# A minibinder for a bacterial ATP-binding cassette domain

The target, from a bacterial ATP-binding cassette domain-containing protein: MIIDGIDVAGFSEKNFNKKIRPKFSYVFQNGALWDSLTVGNNIDLALKIERRLDERERKHRIKESLHLVELGEIEDVYPDELSGGMLKRVAIARAIATQPKYLLYDEPTTGLDPVLENVINNLIKKLNDELGITTIIITHDILGAQKISNRIAMLSDGKIILTCAADDLMNQDNEIFNNFISGKVNYNDY

The starting binder, 65 residues long: MTEEEKEELEIKQLALLYKAAIAIIKKIDPENEKYFVALKGKADEKIFEKAENLVKKYQEKKAKQ

In silico complex, binder last:
């Protein structure tokens, strides 16, 4: 389901009124896989909605997408048989299977342990480099996001309050980001 | 399409993605003070900057109305 709250509102100018909504895929924070469907059928459902591929082409696309996220032949496995890391990879495979122009990740590493966070972040970077899909990541972990991104936008109260190249975040020229980071003091319990 | 038309389309599409990301953040955390949007892609960084500016301009107009 597409997020309709942003449909063309405020951007209905003269140009590009044809396909003004870009084709994009969305990776939910919780994965949002259907537990009643196999891995293969979860991905196939996304492909069927497009109605661009026949059954043989969809099966090939599913296998290819699972391979891209470094999963084997698990098309017949159900989500409740998967580890948290495998669930995330299947959700990503579903999102890239449709070969979108744009990809939106919703808090892709929140709730994961630090080792798995790094694994997922590295996968996201690898897929971006290999597939070249323009990607936006929604996150509250600015340091993790900086490692894999080209640009950073900071939001406060629903408004963009700062934008910069990711490499500039650590150059102290971004006093607004530095104030936000220092205001989140890392204070371990005793 | 000319190169200028392709660029303008890409800028507008990316601006729509920015607005989508903002809408998601507002739904997840209505107080939404500490969410960051990180962009990752191979597109020319100028396209991202122009899309960012377009969204900021839209937000400024909306705030005045």
């Amino acid at each position: 389901m597409i997020i309709d709250g942003i449909d063309v509102a405020g951007f209905s100018e003269k140009n590009f009124n044809k396909k003004i909504r870009p084709k994009f895929s969305y990776v939910f924070q919780n994965g949002a896989l259907w537990d009643s469907l196999t891995v293969g059928n979860n991905i196939d459902l996304a492909l069927k909605i497009e109605r661009r591929l026949d059954e043989r082409e969809r099966k090939h696309r599913i296998k290819e997408s699972l391979h891209l996220v470094e999963l084997g032949e698990i098309e017949d496995v159900y989500p409740d048989e998967l580890s948290g890391g495998m669930l995330k990879r299947v959700a990503i495979a579903r999102a890239i299977a449709t070969q979108p122009k744009y990809l939106l990740y919703d808090e892709p590493t929140t709730g994961l342990d630090p080792v798995l966070e790094n694994v997922i972040n590295n996968l996201i970077k690898k897929l971006n480099d290999e597939l070249g899909i323009t990607t936006i990541i929604i996150t509250h972990d600015i340091l993790g996001a900086q490692k894999i991104s080209n640009r950073i936008a900071m939001l406060s109260d629903g408004k963009i309050i700062l934008t910069c190249a990711a490499d500039d975040l650590m150059n102290q020229d971004n006093e607004i980001f530095n104030n936000f980071i220092s205001g989140k003091v890392n204070y371990n319990d005793y | 399409m000319t190169e200028e038309e392709k660029e303008e389309l890409e800028i507008k599409q990316l601006a729509l993605l920015y607005k989508a990301a903002i809408a998601i953040i507002k739904k997840i955390d209505p107080e939404n003070e500490k969410y960051f949007v990180a962009l990752k892609g191979k597109a020319d960084e100028k396209i991202f900057e122009k899309a960012e500016n377009l969204v900021k301009k839209y937000q400024e107009k909306k705030a005045k109305q």

The site was a largely hydrophobic stretch of the target's β-sheet. In the starting model, a binder strand (residues 35–40) lay between two target strands, hydrogen-bonding through its backbone to T135, I137 and T139 on one side and N150, R151, A153 and L155 on the other. The binder's helix 1 covered target F24, Y102, I136 and I138, while helix 2 ran past target R151, I160 and T163.

All structures and binding effects here are computed estimates that only experiments could confirm. Mutations always refer to the binder, and each candidate was built on and compared with the current lead, initially the starting design.

## The helices and the loop after helix 1

Carrying E49T/E52W, the first candidate was predicted to attach less firmly. Both glutamates, on helix 2, had formed salt bridges with target R151. T49 only grazed that arginine, while W52 lay against target A153, I160 and T163 but lost the hydrogen bond to T163. The added nonpolar contact apparently did not repay the lost polar ones, and the starting design remained the lead.

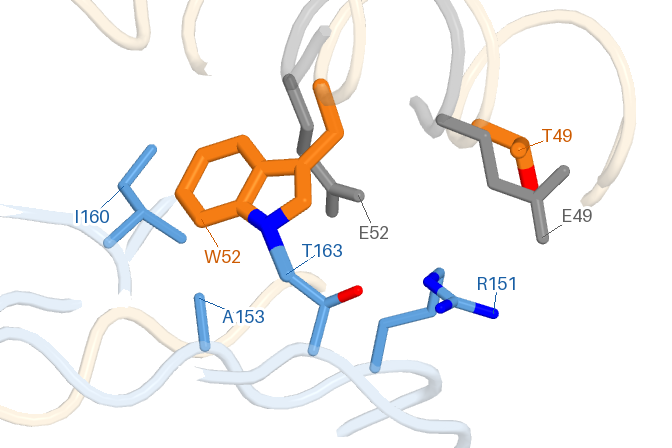
E49T/E52W beside target R151, A153, I160 and T163, with old side chains in gray, new ones in orange and target residues in blue. These views use one predicted model apiece and draw its polar contacts as dashes; the description keeps to bonds found in a majority of the models.

When K19L/F48I was introduced, the modelled complex was about as tight as before. On helix 1, K19 had hydrogen-bonded to the backbone of target A9 and rested on F11, which leucine scarcely reached. On helix 2, I48 leaned on target R151 as phenylalanine had. Neither original side chain seemed essential, and the lead was unchanged.

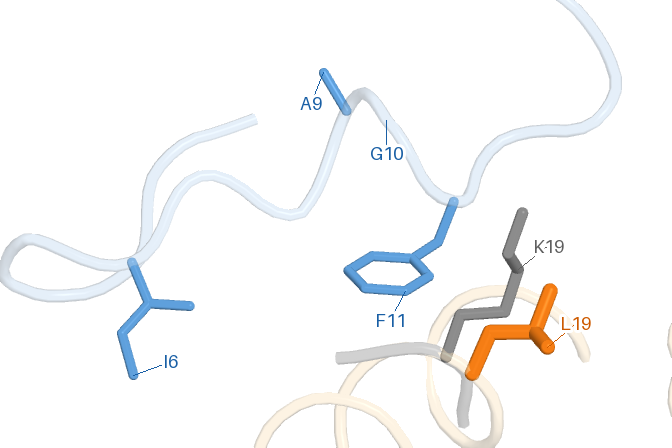
K19L near target I6, A9, G10 and F11.

What D29K produced was tighter predicted binding. D29, in the loop after helix 1, had made no lasting contact with the target. Lysine formed salt bridges with target D106 and E107 and a hydrogen bond to target Q29. A long, positive side chain plausibly suited this acidic patch where a short, negative one could not. This lone mutation earned the credit, and the candidate became the current lead.

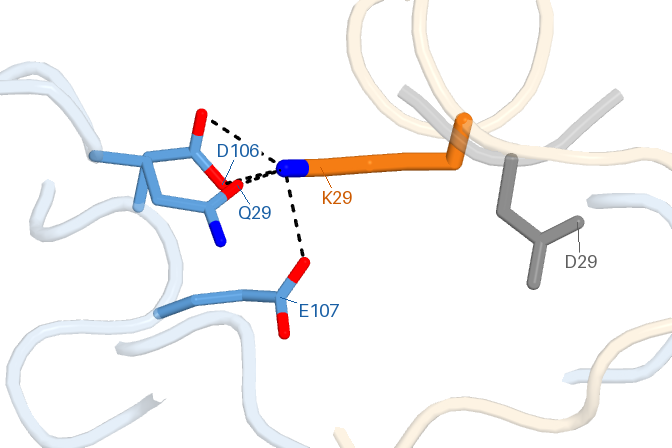
D29K with target Q29, D106 and E107.

Where A23I was made, the computed affinity was essentially preserved. A23, on helix 1, had only brushed target V8, and isoleucine found no steady partner. Extra hydrophobic bulk seemed to offer little without a surface to bury it against, so the mutation was not kept.

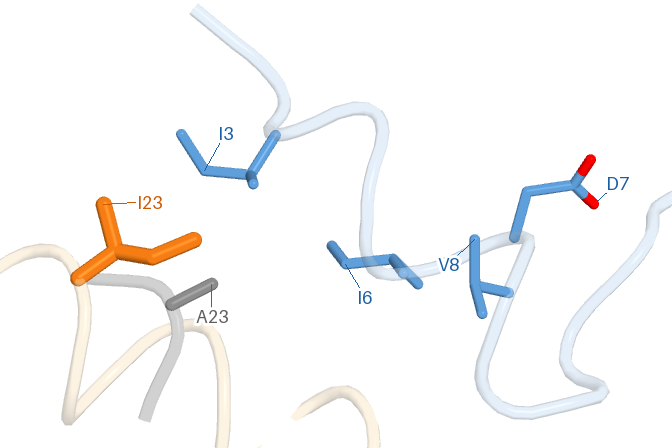
A23I near target I3, I6, D7 and V8.

The A21F/K34H candidate compared unfavorably with the current lead in predicted binding. On helix 1, A21 had sat against target I136 and I138, and phenylalanine extended to Y26 and L104 as well. Just before the binder's strand, H34 kept the lysine's contact with target F180, reached M154 and hydrogen-bonded to S156. However, binder I24 lost its hold on target L104 and I138, and binder Y18 came off I136. The large ring may have crowded its neighbors, although the histidine could also have been responsible. Both mutations were dropped.

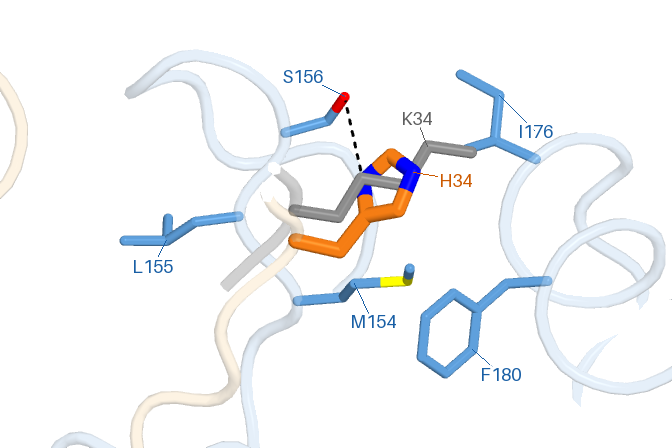
K34H among target M154, L155, S156, I176 and F180.

## The strand and the side chains around it

Carrying F36L/L39W, the binder was expected to attach with about equal firmness. On the strand, L36 stayed in the hydrophobic pocket of target I142, I152, M154 and F180, trading contact with H140 for T139. W39 touched target I136 and R151, just as leucine had. Both positions kept their backbone hydrogen bonds, which may explain the tolerance. The current lead stood.

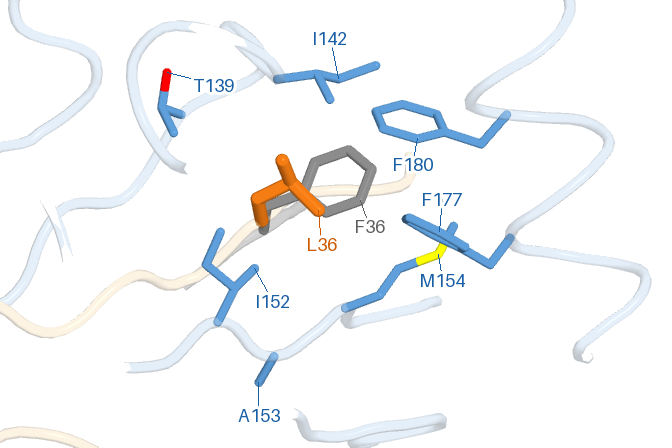
F36L in the pocket lined by target T139, I142, I152, M154 and F180.

When I25V/K40I was introduced, the predicted complex was tighter. On helix 1, V25 retained contact with target I138 and added L155. At the strand's end, K40 had formed a salt bridge with target D129. Isoleucine gave that up but kept the contacts with N128 and S149 and nestled against T135, I137 and I148. A branched hydrophobic residue favors strand geometry and probably suited this recess, though the two mutations were not tested separately. Both entered the current lead.

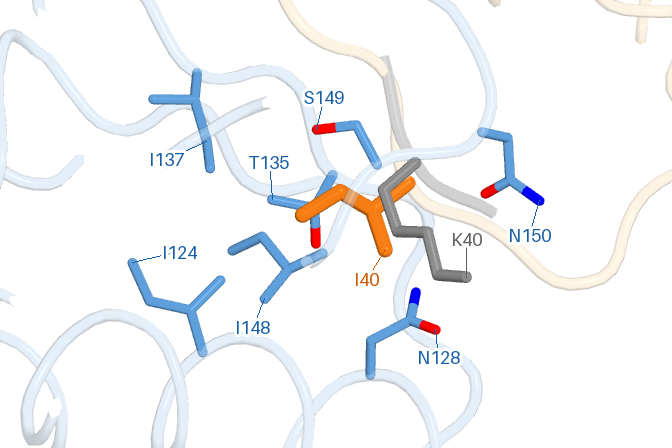
K40I beside target N128, T135, I137, I148 and S149.

What A21K/E52L produced was far weaker predicted binding, and it was discarded. No reliable bound arrangement emerged, so the new contacts could not be read. In the lead, A21 had faced target I138 and E52 had paired with target R151. Burying a lysine against a hydrophobic sheet while removing a salt bridge could each have been costly.

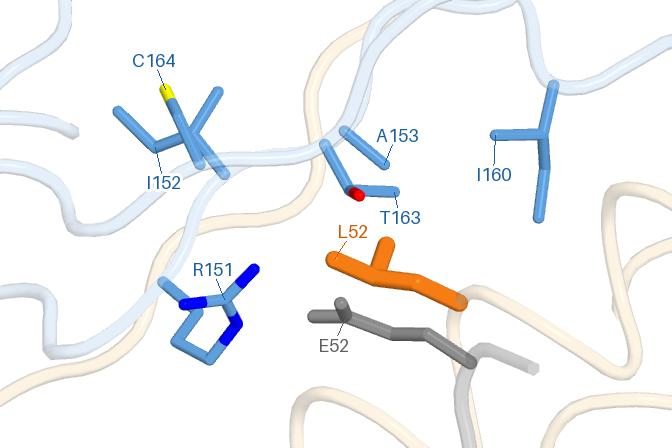
E52L, with the variant laid onto the earlier design's pose, near target R151, A153, I160 and T163.

Where F36L/K42F was made, the computed affinity fell sharply, and the lead stayed as it was. L36 occupied much the same pocket as the phenylalanine, though without touching target F177. In the loop after the strand, K42 had rested on target D129 and hydrogen-bonded to its backbone. F42 lost both interactions and lay against N128 and G132. Since F36L had been tolerated earlier, K42F was the likelier cause, but that earlier test had involved a different lead and partner mutation.

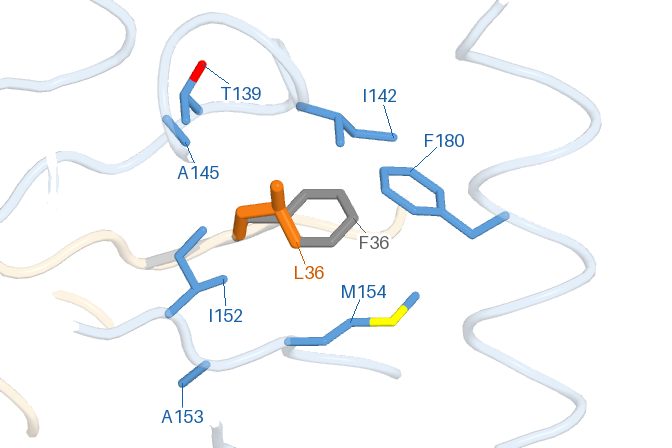
F36L with target T139, I142, I152, M154 and F180.

Against the current lead, L16F/E52R came out far worse in predicted binding and was set aside. On helix 1, L16 had touched target F16, whereas the new ring lay among target A9, F11, P22 and F24. R52 contacted target I160 and T163 but, being positive, could not keep the salt bridge to R151. Every candidate replacing E52 had fared worse, suggesting that this charge pair mattered, although each had carried a second mutation.

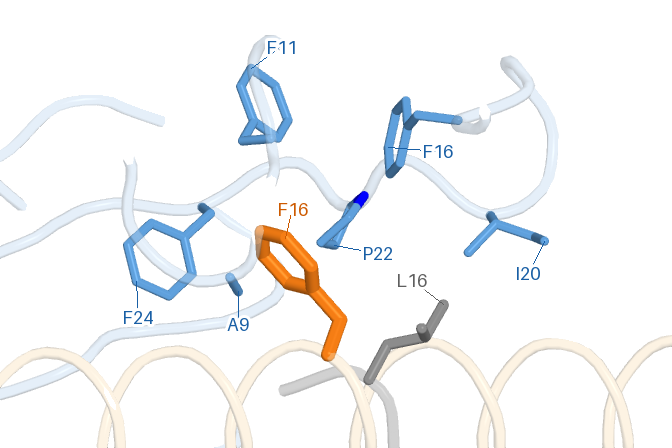
L16F among target A9, F11, F16, P22 and F24.

Carrying A20G/Y35D, the binder was predicted to attach far less firmly. Position 20 made no steady target contact as either residue, but glycine can destabilize a helix. At the start of the strand, Y35 had lain against target E107 and H140. Aspartate hydrogen-bonded to H140 and kept the backbone pairing with L155, yet it removed the aromatic surface and put a negative charge beside E107. Repulsion, a looser helix or both could explain the loss. Neither mutation was retained.

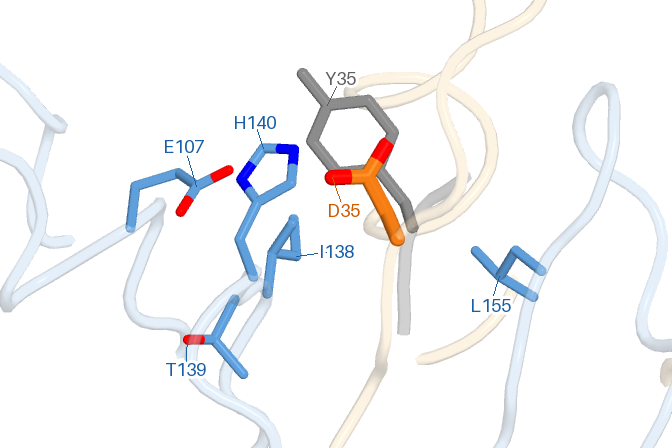
Y35D near target E107, H140 and L155.

When I40M was introduced, the modelled complex was scarcely different in strength. Methionine kept the contacts with target N128, T135, I148 and S149, and reached I124 and K125 while losing I137. The recess therefore seemed to accept hydrophobic side chains of different shapes. Isoleucine stayed in the lead.

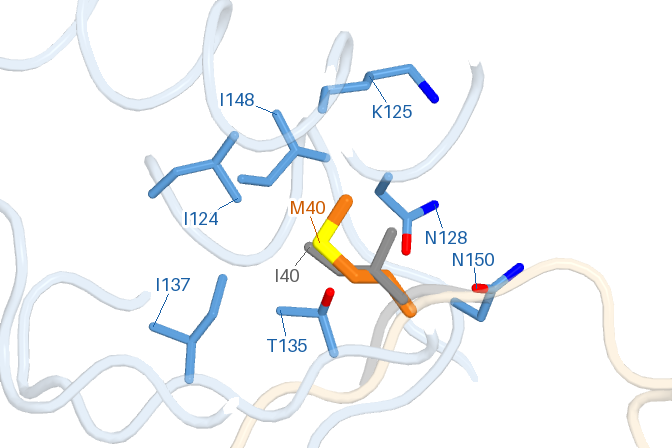
I40M with target I124, K125, N128, T135, I137 and I148.

## The loop rim and the helix faces

What E31K/E49K produced was tighter predicted binding, and both mutations joined the current lead. In the loop after helix 1, E31 had lacked a steady partner, and K31 only skimmed target D157. On helix 2, K49 still leaned on target R151 but replaced a salt bridge with neighboring positive charges. These contacts did not readily explain the gain, though a more favorable charge near D157 might have contributed.

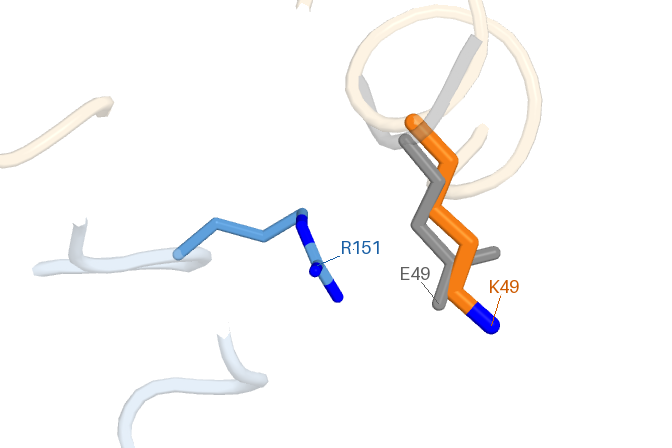
E49K next to target R151.

Where L9E/Q59L was made, the expected affinity held roughly level, leaving the lead unchanged. Position 9, on helix 1, had no lasting target contact before or after. On helix 2, Q59 had hydrogen-bonded to the backbone of target G158 and I160, while leucine simply rested on I160. Nonpolar contact may have offset the lost hydrogen bonds.

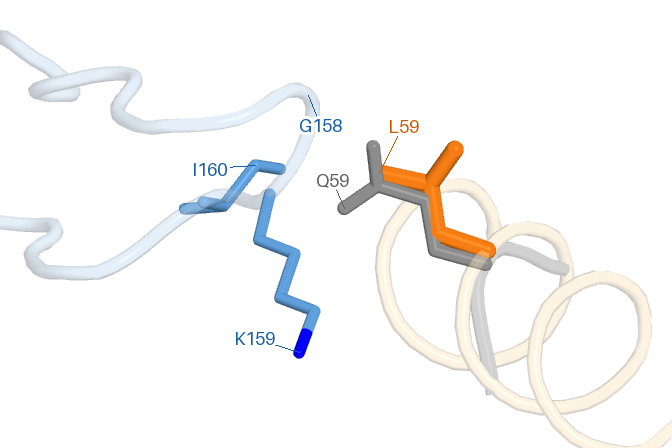
Q59L beside target G158, K159 and I160.

The L17I/K49E candidate roughly matched the current lead in predicted binding and was not adopted. On helix 1, I17 touched target F24, Y102 and I136, as leucine had. E49 restored the salt bridge with target R151, with no evident benefit. Unless L17I masked an effect, the charge at 49 mattered little, which pointed tentatively to E31K as the source of the earlier gain.

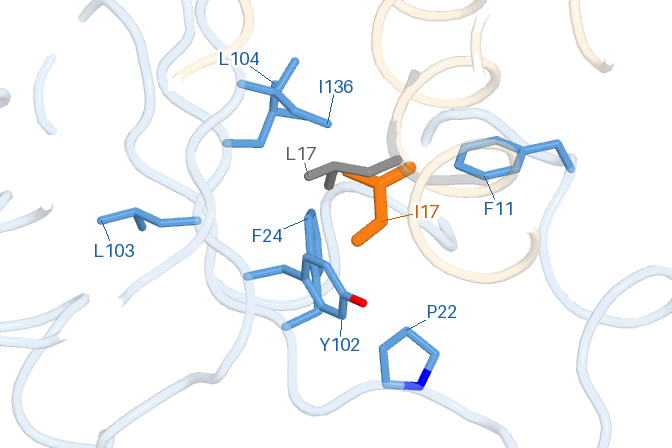
L17I near target F24, Y102, L104 and I136.

## The resulting complex

The best design overall carried I25V/D29K/E31K/K40I/E49K. Its predicted binding was far better than that of the starting design, and its interface was modelled with confidence.

Its sequence: MTEEEKEELEIKQLALLYKAAIAIVKKIKPKNEKYFVALIGKADEKIFKKAENLVKKYQEKKAKQ

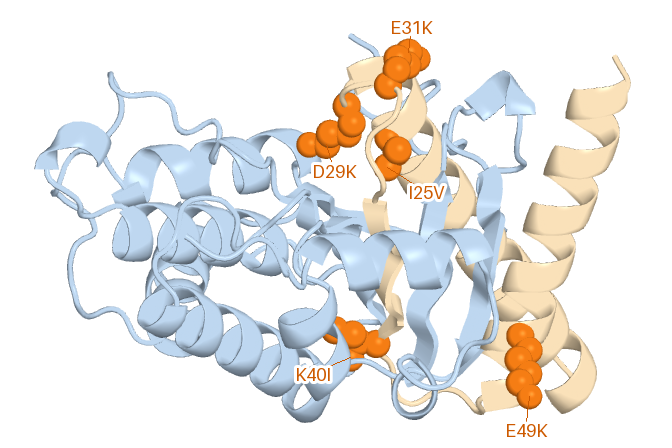
The whole final complex, with the target in pale blue, the binder in pale orange and side chains that differ from the start as orange spheres.

## What this target wants from a binder

The predictions favored a strand at binder positions 35–40, paired through its backbone with the target's sheet on both sides. Along it, they favored tyrosine at 35 against target E107 and H140, a hydrophobic residue at 36 near target I142, M154 and F180 (phenylalanine being the safer choice), and isoleucine or methionine at 40 near target I148. On helix 1, they supported leucine or isoleucine at 17, a small residue at 21 and valine at 25 over the hydrophobic sheet.

Around that core, the best-supported preference was lysine at 29, facing target D106 and E107. The models also leaned toward glutamate at 52 for target R151, lysine at 42 for target D129 and, less certainly, lysine at 31. Positions 9, 19, 23, 39, 48, 49 and 59 appeared to tolerate the alternatives tried.

The predictions disfavored candidates with bulk or charge at 21, an aromatic ring at 42, a replacement for E52, or an acid at 35 together with glycine in helix 1. These warnings all came from paired mutations, so the blame on any one position remains an inference.